Side-chain replacements in a nanobody against a Flavobacterium EssD-like protein

The target was a type VII secretion system protein EssD-like domain-containing protein from an unclassified Flavobacterium, possibly a single domain of it: MKKIFYFLFFLISVAMNAQNEPYDFSDLDTREKVISKAKTSSALQRNLLISEEFNGKDEFMNIVYITKEAAEKKLKIEERIIESLNQGKELSIQINPIYKGKSFVPEKIIIQISGDENFTEEILVW

The starting binder was a nanobody of 113 residues: DVQLVESGGGLVQPGGSLRLSCAASESIFSVYMSAWYRQGPGEQRELVAVILSPESIDYADSVKGRFTISRDNAKNMVYLLMSNLRPEDTAVYYCNRGPFDPWGQGTQVTVSS

The predicted pose of the binder on its target:
């Protein structure tokens, strides 16, 4: 039932936006291909998984390549978390990029907050 | 505060094998991604292997086909299986699991005739 509903929703979305195709990064199976794609296309941009506001460093292990839309959603979620921390809340924060197939572009990023607040945000990339 | 502990290094002859292990303490931030780096005498630290998911794995050209990175999520452990070792693989090996992980002391691998 849910799989059928999701399949029908995807088909309807594709039909309604024929010139606005879904991203497909399945062939970007090395970091070099992802970096090259980001240099030659606006489809992907460099992003820090742990942002500088959380003392994230500009280092290889903290670099992901995601869509502009995903980066914007991630920033808004991070701003909400920073507001809670500024209010003195104690939080445990988990950030997990989830990959599909051999791609070096995350399918999604899951942000899990626990402690004084408890919530999960999902950021779809492709 | 995260502490990374690399282990499994040692002295081995050319053609030999070693399995390196990496353990980490708990962290406020946790990520799946893991990597192994190495640093030879007087050299910069260089990436050897990276694992982003069970199917998204990349290696430096110099070790491809000889080294295997893996991860045990239940134990929060990362491994590097090194096979057919060569003298040029001699280095201190470090693991790194994310941007909040400070570098550990590393584990020495020495491949000598």
């Amino acid at each position: 039932m849910k799989k059928i509903f999701y399949f029908l929703f995807f088909l309807i979305s594709v039909a309604m936006n024929a010139q606005n195709e879904p991203y497909d990064f399945s062939d970007l199976d090395t970091r070099e291909k992802v970096i090259s794609k980001a240099k030659t296309s606006s489809a992907l941009q460099r992003n820090l998984l742990i942002s500088e506001e959380f003392n994230g460093k500009d280092e290889f292990m903290n670099i992901v390549y995601i869509t502009k839309e995903a980066a914007e959603k991630k920033l808004k979620i991070e701003e909400r978390i920073i507001e809670s921390l500024n209010q003195g809340k104690e939080l445990s924060i988990q950030i997990n990029p989830i990959y599909k197939g051999k791609s070096f572009v995350p399918e999604k990023i899951i942000i899990q907050i626990s402690g004084d607040e408890n919530f999960t945000e999902e950021i779809l990339v492709w | 505060d995260v502490q990374l502990v690399e282990s499994g290094g040692g002295l081995v002859q050319p053609g030999g094998s070693l399995r390196l292990s990496c353990a980490a303490s708990e962290s406020i931030f946790s990520v799946y991604m893991s990597a192994w780096y190495r640093q030879g005498p007087g050299e910069q630290r260089e990436l050897v292997a990276v694992i982003l998911s069970p199917e998204s794995i990349d290696y430096a050209d110099s070790v491809k086909g000889r080294f295997t990175i893996s991860r045990d999520n239940a134990k929060n452990m990362v491994y590097l299986l090194m096979s057919n070792l060569r003298p040029e693989d001699t280095a201190v090996y470090y693991c790194n699991r994310g941007p909040f992980d400070p570098w550990g002391q590393g584990t020495q691998v020495t491949v000598s005739s």

The site centred on two features of the target: a helical patch bearing Phe60, Met61 and Asn62, and a strand leading into a loop from Tyr99 to Phe104. The nanobody's CDR2 lay against that loop, while residues from all three CDRs and the framework met the helical patch. Both chains are numbered sequentially, without an antibody numbering scheme. All structures and binding outcomes here were computed, not measured. Each mutant was made from the best design so far, the incumbent, and compared with it.

The first mutant carried S53T in CDR2, where serine only grazed the target's Tyr99 and Gly101. Predicted binding was better than that of the starting design. Thr53 packed against Tyr99 and hydrogen-bonded to the Gly101 backbone, probably because threonine keeps a hydroxyl while adding a methyl group that can rest on a ring. Elsewhere, the binder's Tyr32 reached target Pro97, its Met33 reached Phe60, and its Asp58 bonded to the Arg31 backbone, although its Ser56 lost a bond to Ser103. This mutant became the incumbent.

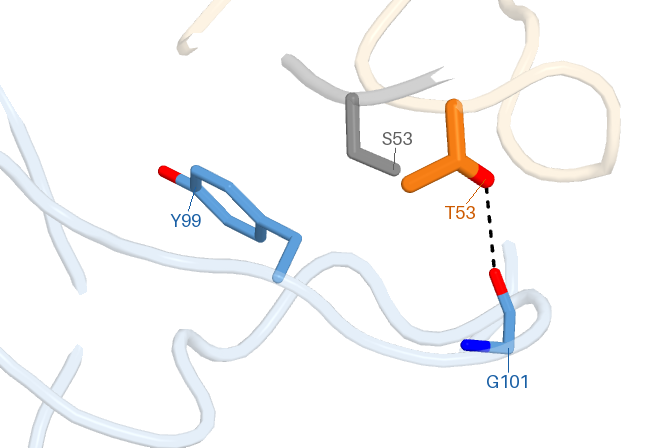
S53T beside target Tyr99 and Gly101, with the old side chain in gray, the new one in orange and target residues in blue. Here and below, any dashes link polar atoms that lie close in one sampled model; the discussion ignores those that don't recur across predictions.

D58E lengthened the CDR2 aspartate that held the backbone of target Arg31 and touched Thr30 and Phe104. Here the replacement lowered predicted binding, and the mutant could not be placed reliably on the target. The charge was unchanged, so the extra methylene may have carried the carboxylate past its hydrogen-bonding partner.

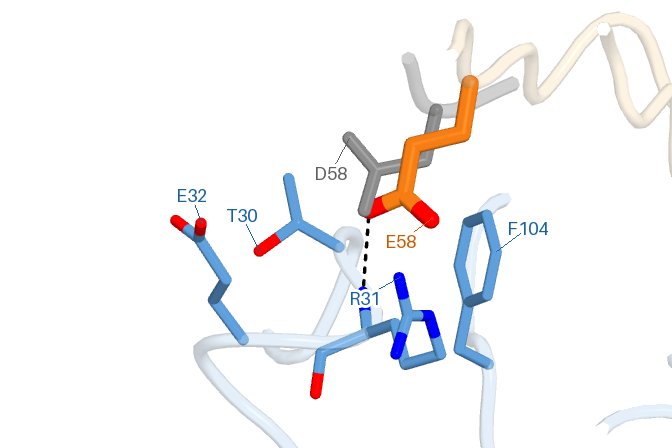
D58E with target Thr30, Arg31, Glu32 and Phe104.

Y32F removed the hydroxyl from a CDR1 tyrosine that rested on target Pro97. With it included, the binder was expected to underperform the incumbent. Phe32 made no consistent contact with the target, suggesting that in this design the hydroxyl helped to position the ring.

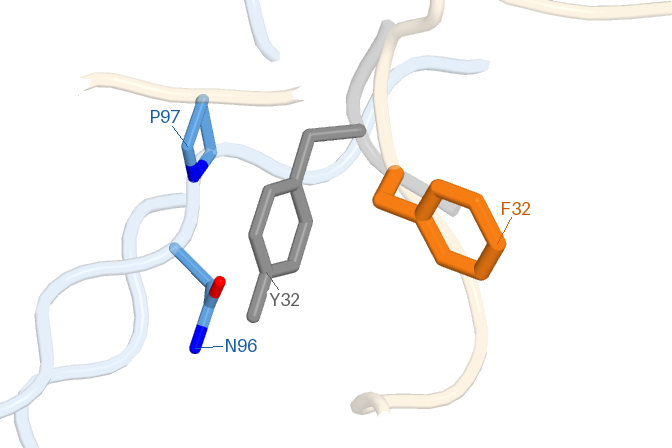
Y32F with target Asn96 and Pro97.

P99L replaced the CDR3 proline nestled against the target's Ile50, Met61 and Asn62. It yielded a binder predicted to grip far less firmly than the incumbent, with no dependable binding geometry. Leucine is hydrophobic too, so proline's compact shape and its restraint on the backbone were probably what mattered.

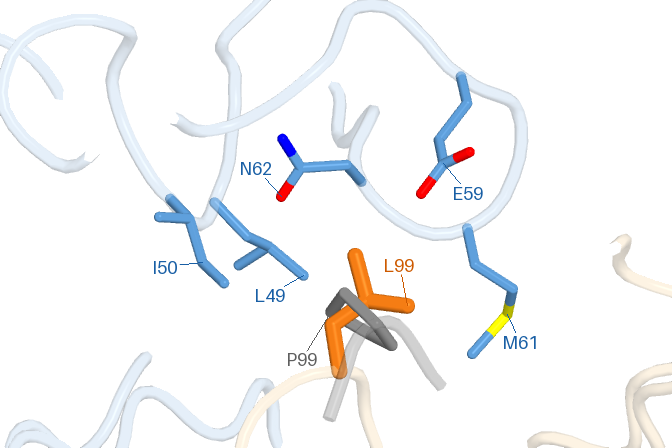
P99L with target Leu49, Ile50, Glu59, Met61 and Asn62.

N96M changed the binder's Asn96, a CDR3 residue in contact with target Met61. Computed binding was far worse than the incumbent's, and the orientation of the complex was uncertain. Methionine might seem a natural partner for another methionine, but the short, polar asparagine may have fitted the space better or helped to shape CDR3.

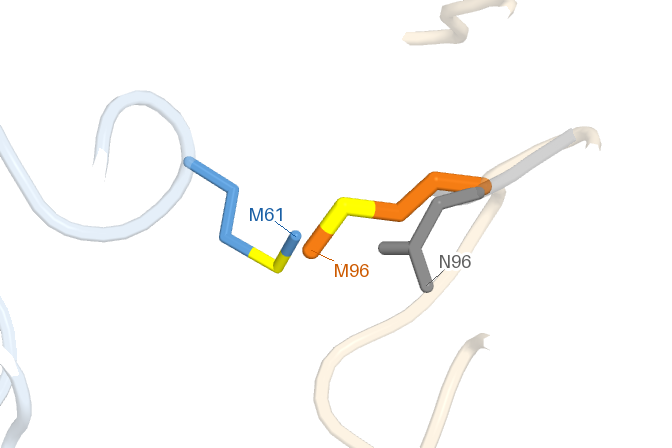
N96M overlaid on the incumbent's pose, with target Met61.

L52F put an aromatic ring in place of the CDR2 leucine that packed against the target's Tyr99 and Phe104. This sharply lowered predicted binding and left no trustworthy model of the complex. Aromatic neighbours do not guarantee stacking, and a space suited to branched leucine may not have accepted a flat, larger ring.

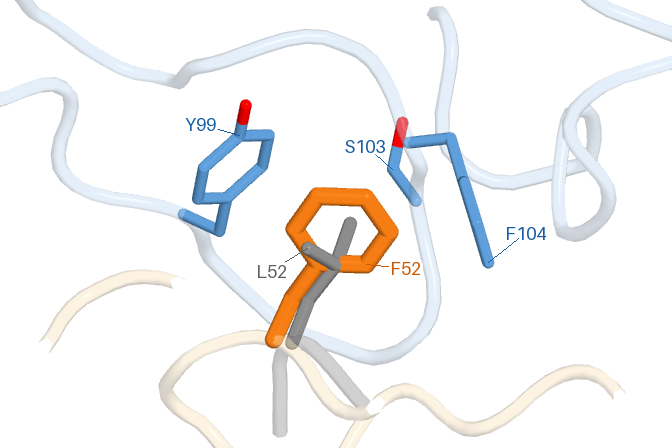
L52F with target Tyr99, Ser103 and Phe104.

I57Y altered a CDR2 isoleucine that merely brushed target Phe104. Carrying it, the binder was predicted to fall far behind the incumbent, and it found no convincing position on the target. So faint a contact does not explain the loss; isoleucine may have been supporting the nanobody's own structure.

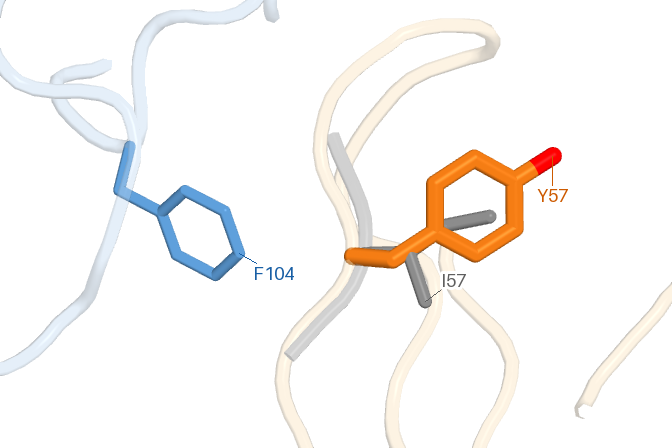
I57Y overlaid on the incumbent's pose, with target Phe104.

N96G removed the side chain with which the binder's Asn96 touched target Met61. The result was a weaker predicted grip and an ill-defined complex, though the penalty was smaller than with methionine. Glycine offers little to pack against and loosens a backbone. Together, the two replacements suggested that asparagine's size and polarity suited this spot.

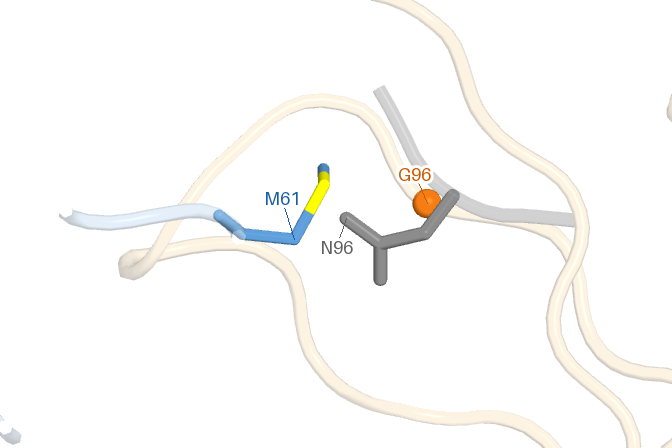
N96G with target Met61.

E55V exchanged the CDR2 glutamate lying along the target's Gly101 and Lys102 for a small hydrophobic residue. Modelled binding was far poorer than the incumbent's, with no reliable placement. A negative charge near the lysine may have helped, though only packing had been seen, and valine's branching could also have strained the CDR2 turn.

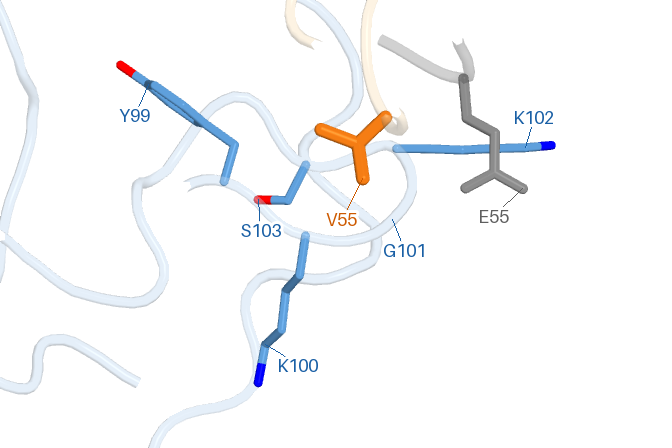
E55V overlaid on the incumbent's pose, with the target loop from Tyr99 to Ser103.

G98L added a side chain to a CDR3 glycine at the very edge of contact with target Met61. Predicted binding fell steeply, and the docking became uncertain. Light contact need not mean spare room: leucine may have crowded the interface or ruled out a backbone bend that glycine allows.

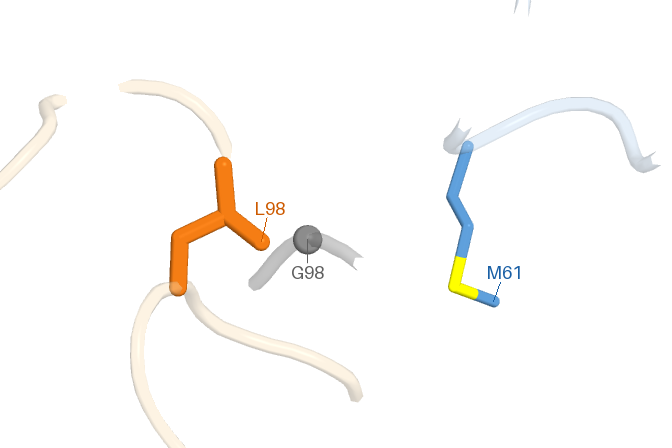
G98L overlaid on the incumbent's pose, with target Met61.

M33F replaced the CDR1 methionine that packed on the target's Phe60 and Met61. With this replacement, the binder was expected to trail the incumbent by a wide margin. No well-defined complex emerged. A flexible chain can mould itself to two neighbours, which a rigid ring probably could not.

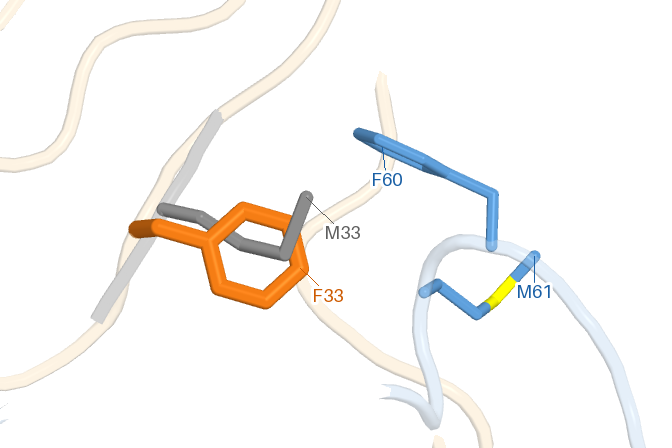
M33F with target Phe60 and Met61.

S56A took the hydroxyl from a CDR2 serine that hydrogen-bonded to the backbone of target Gly101 and Lys102 and touched Lys102 and Phe104. It yielded a binder predicted to grip more firmly than the incumbent. Ala56 gave up the bonds but kept the packing, while the binder's Tyr32 shifted from target Pro97 to Ile98. A buried hydroxyl must shed its water, and these bonds may not have repaid that cost. The S53T/S56A design became the incumbent.

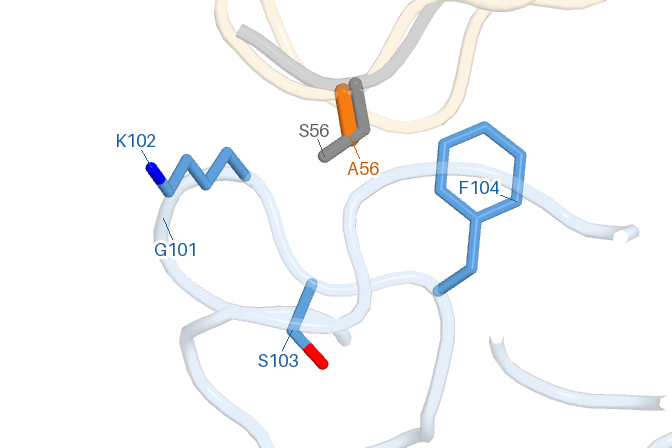
S56A with target Gly101, Lys102, Ser103 and Phe104.

P99K introduced a long, positive side chain where the binder's proline met target Ile50, Met61 and Asn62. Predicted binding was far worse than the incumbent's, and no arrangement of the pair was dependable. Like leucine, lysine gave up the constraining ring, and it also brought a charge to a largely nonpolar spot.

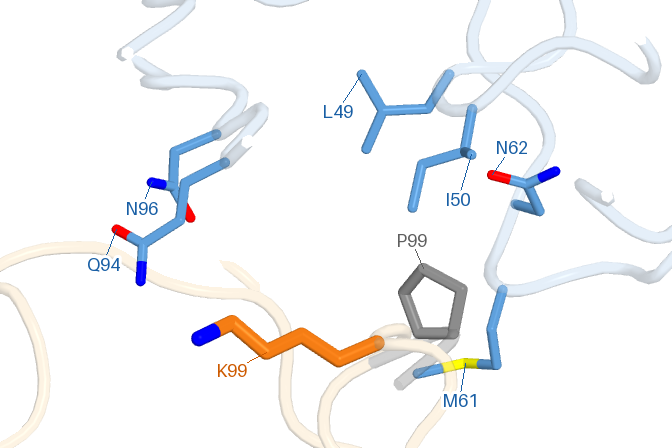
P99K with target Leu49, Ile50, Met61, Asn62, Gln94 and Asn96.

Y32F was then tested in the new background, where the binder's Tyr32 lay against target Asn96 and Ile98. Here it kept predicted binding about steady, and the incumbent stayed. Phe32 retained both contacts. The hydroxyl apparently mattered little once the ring had shifted, a reminder that a replacement's effect can depend on the rest of the design.

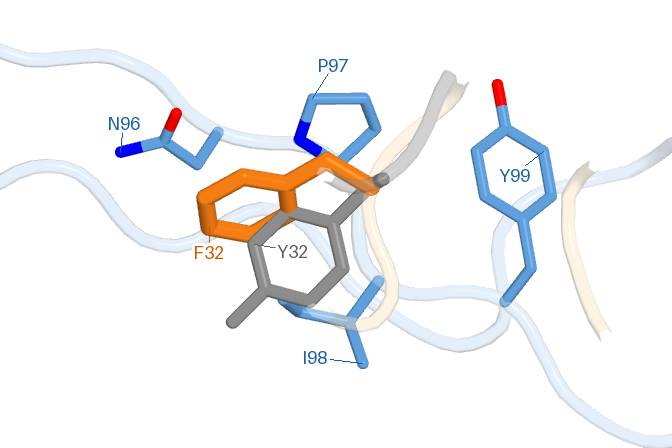
Y32F in the S53T/S56A background, with target Asn96, Pro97, Ile98 and Tyr99.

Y32M swapped the same tyrosine, still on target Asn96 and Ile98, for a slender, flexible side chain. With it, the binder was predicted to outbind the incumbent by a wide margin. Met32 kept both partners, and new contacts appeared elsewhere: the binder's Val31 formed a backbone-to-backbone hydrogen bond with target Tyr99, and its Phe100 reached target Ile93. Shedding the ring plausibly let CDR1 settle closer to the target. The replacement joined the other two in the incumbent.

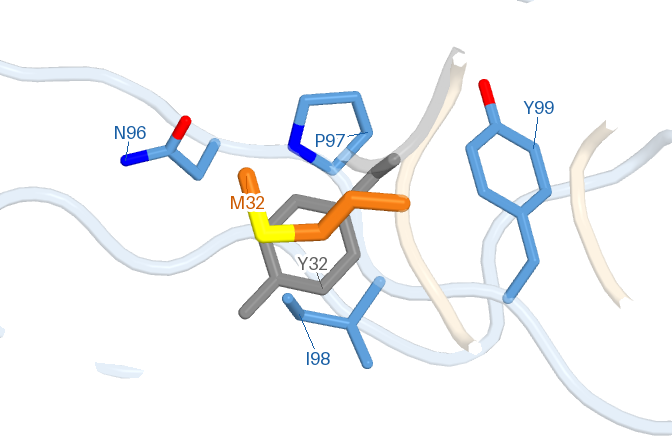
Y32M with target Asn96, Pro97, Ile98 and Tyr99.

M32W put the largest aromatic side chain in place of that methionine, which touched target Asn96 and Ile98. The resulting binder had a far weaker computed grip than the incumbent. Trp32 kept only Asn96, and both the Val31 backbone bond and the binder's contact with Ile93 vanished. The binder's own Asn96 gained a contact with target Met61, evidently too little to compensate. This fitted the idea that bulk at position 32 held CDR1 away.

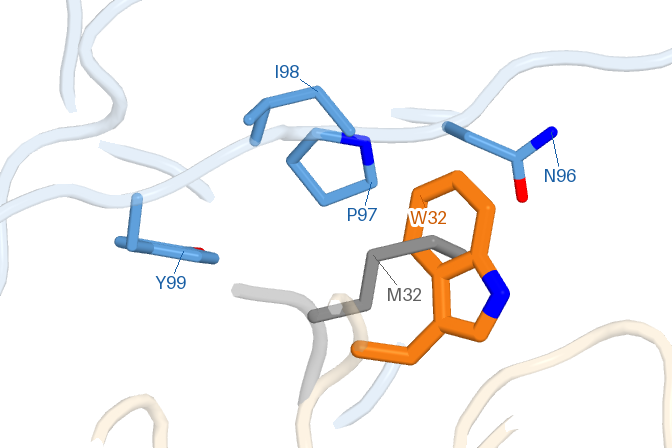
M32W with target Asn96, Pro97, Ile98 and Tyr99.

L52Q placed a polar amide where the binder's leucine met target Tyr99 and Phe104. Predicted binding was much worse than the incumbent's, and the complex was poorly defined. Taken with the phenylalanine mutant, this suggested that the position needed both leucine's nonpolar surface and its shape.

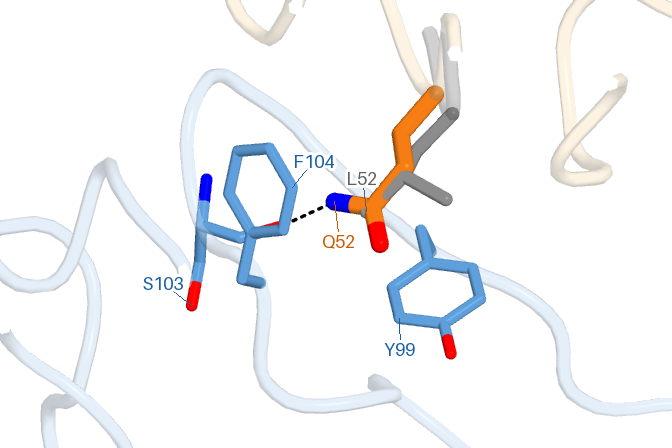
L52Q with target Tyr99, Ser103 and Phe104.

P99R replaced the CDR3 proline, which by now touched target Leu49 as well as Ile50, Met61 and Asn62. This greatly lowered predicted binding. Arg99 kept Leu49 and Ile50 and hydrogen-bonded to the Ile95 backbone, but lost Met61 and Asn62. The binder's Asn96 picked up Met61, while its Val31, Met32 and Phe100 lost their holds on target Tyr99, Ile98 and Ile93, respectively. One new hydrogen bond seemingly could not make up for the fit of the compact proline.

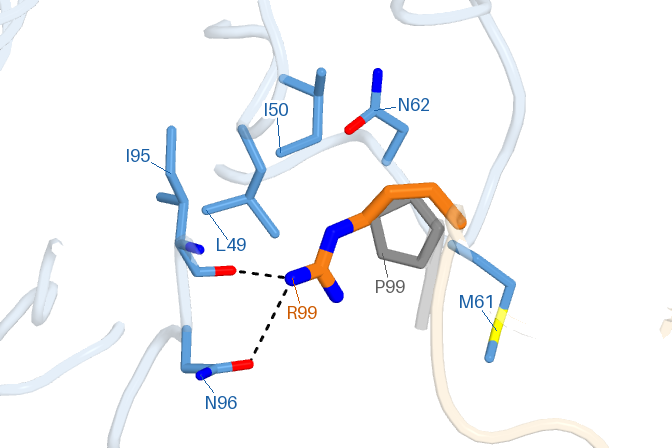
P99R with target Leu49, Ile50, Met61, Asn62, Ile95 and Asn96.

I57A trimmed the CDR2 isoleucine that skimmed target Phe104. With it included, the binder was expected to fall well short of the incumbent. Ala57 skimmed Phe104 just as lightly, yet the bond between the binder's Val31 and target Tyr99 disappeared. Since both a larger and a smaller residue fared badly, isoleucine probably braced the nanobody's loops, though the contacts did not establish this.

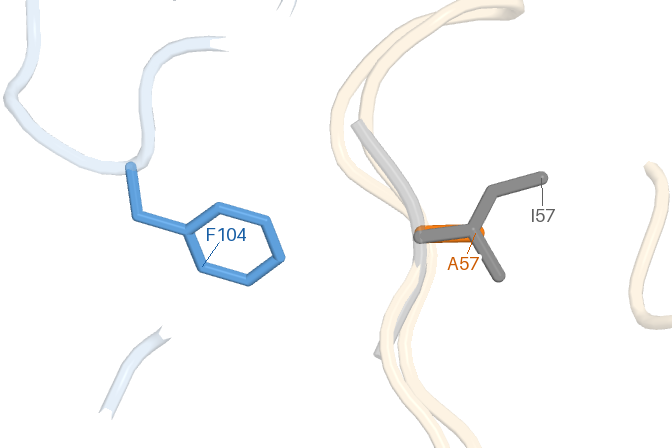
I57A with target Phe104.

The best design overall was Y32M/S53T/S56A, which had a confidently modelled interface and was predicted to bind far better than the starting nanobody: DVQLVESGGGLVQPGGSLRLSCAASESIFSVMMSAWYRQGPGEQRELVAVILTPEAIDYADSVKGRFTISRDNAKNMVYLLMSNLRPEDTAVYYCNRGPFDPWGQGTQVTVSS

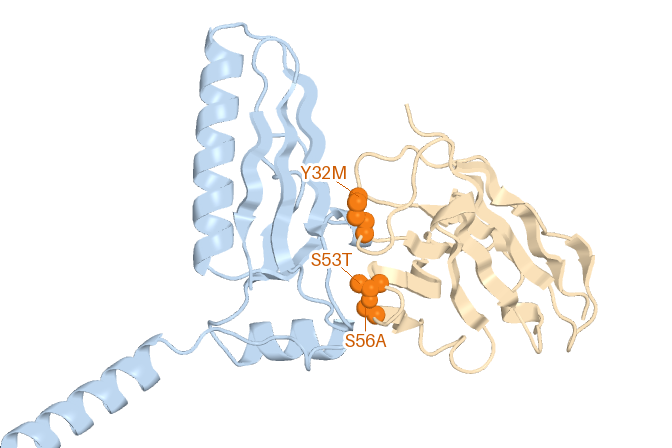
The whole final complex, with the target in pale blue, the binder in pale orange and the side chains that differ from the start as orange spheres.

Against the target's Tyr99 to Phe104 loop, the predictions favored a closely fitted CDR2: leucine at 52 for the aromatic rings, threonine at 53 to combine packing with a backbone hydrogen bond, and a small nonpolar alanine at 56. They also favored keeping Glu55 near target Lys102 and the short Asp58 at the backbone of target Arg31. In CDR1 they favored flexible methionines, one at 32 against target Asn96 and Ile98, apparently letting Val31 pair with the target's backbone, and one at 33 against Phe60 and Met61. In CDR3 they favored proline at 99 against target Leu49, Ile50, Met61 and Asn62. The binder's Tyr37, Leu47, Val50, Phe100 and Trp103 added hydrophobic packing but were never varied.

The predictions argued against aromatic bulk at binder positions 32, 33 and 52, a polar residue at 52, and longer side chains at 58 and 99. They also favored leaving the binder's Ile57, Asn96 and Gly98 alone, despite their limited contact. Overall, this target appeared to prefer modest side chains that fitted its surface and left its backbone within reach.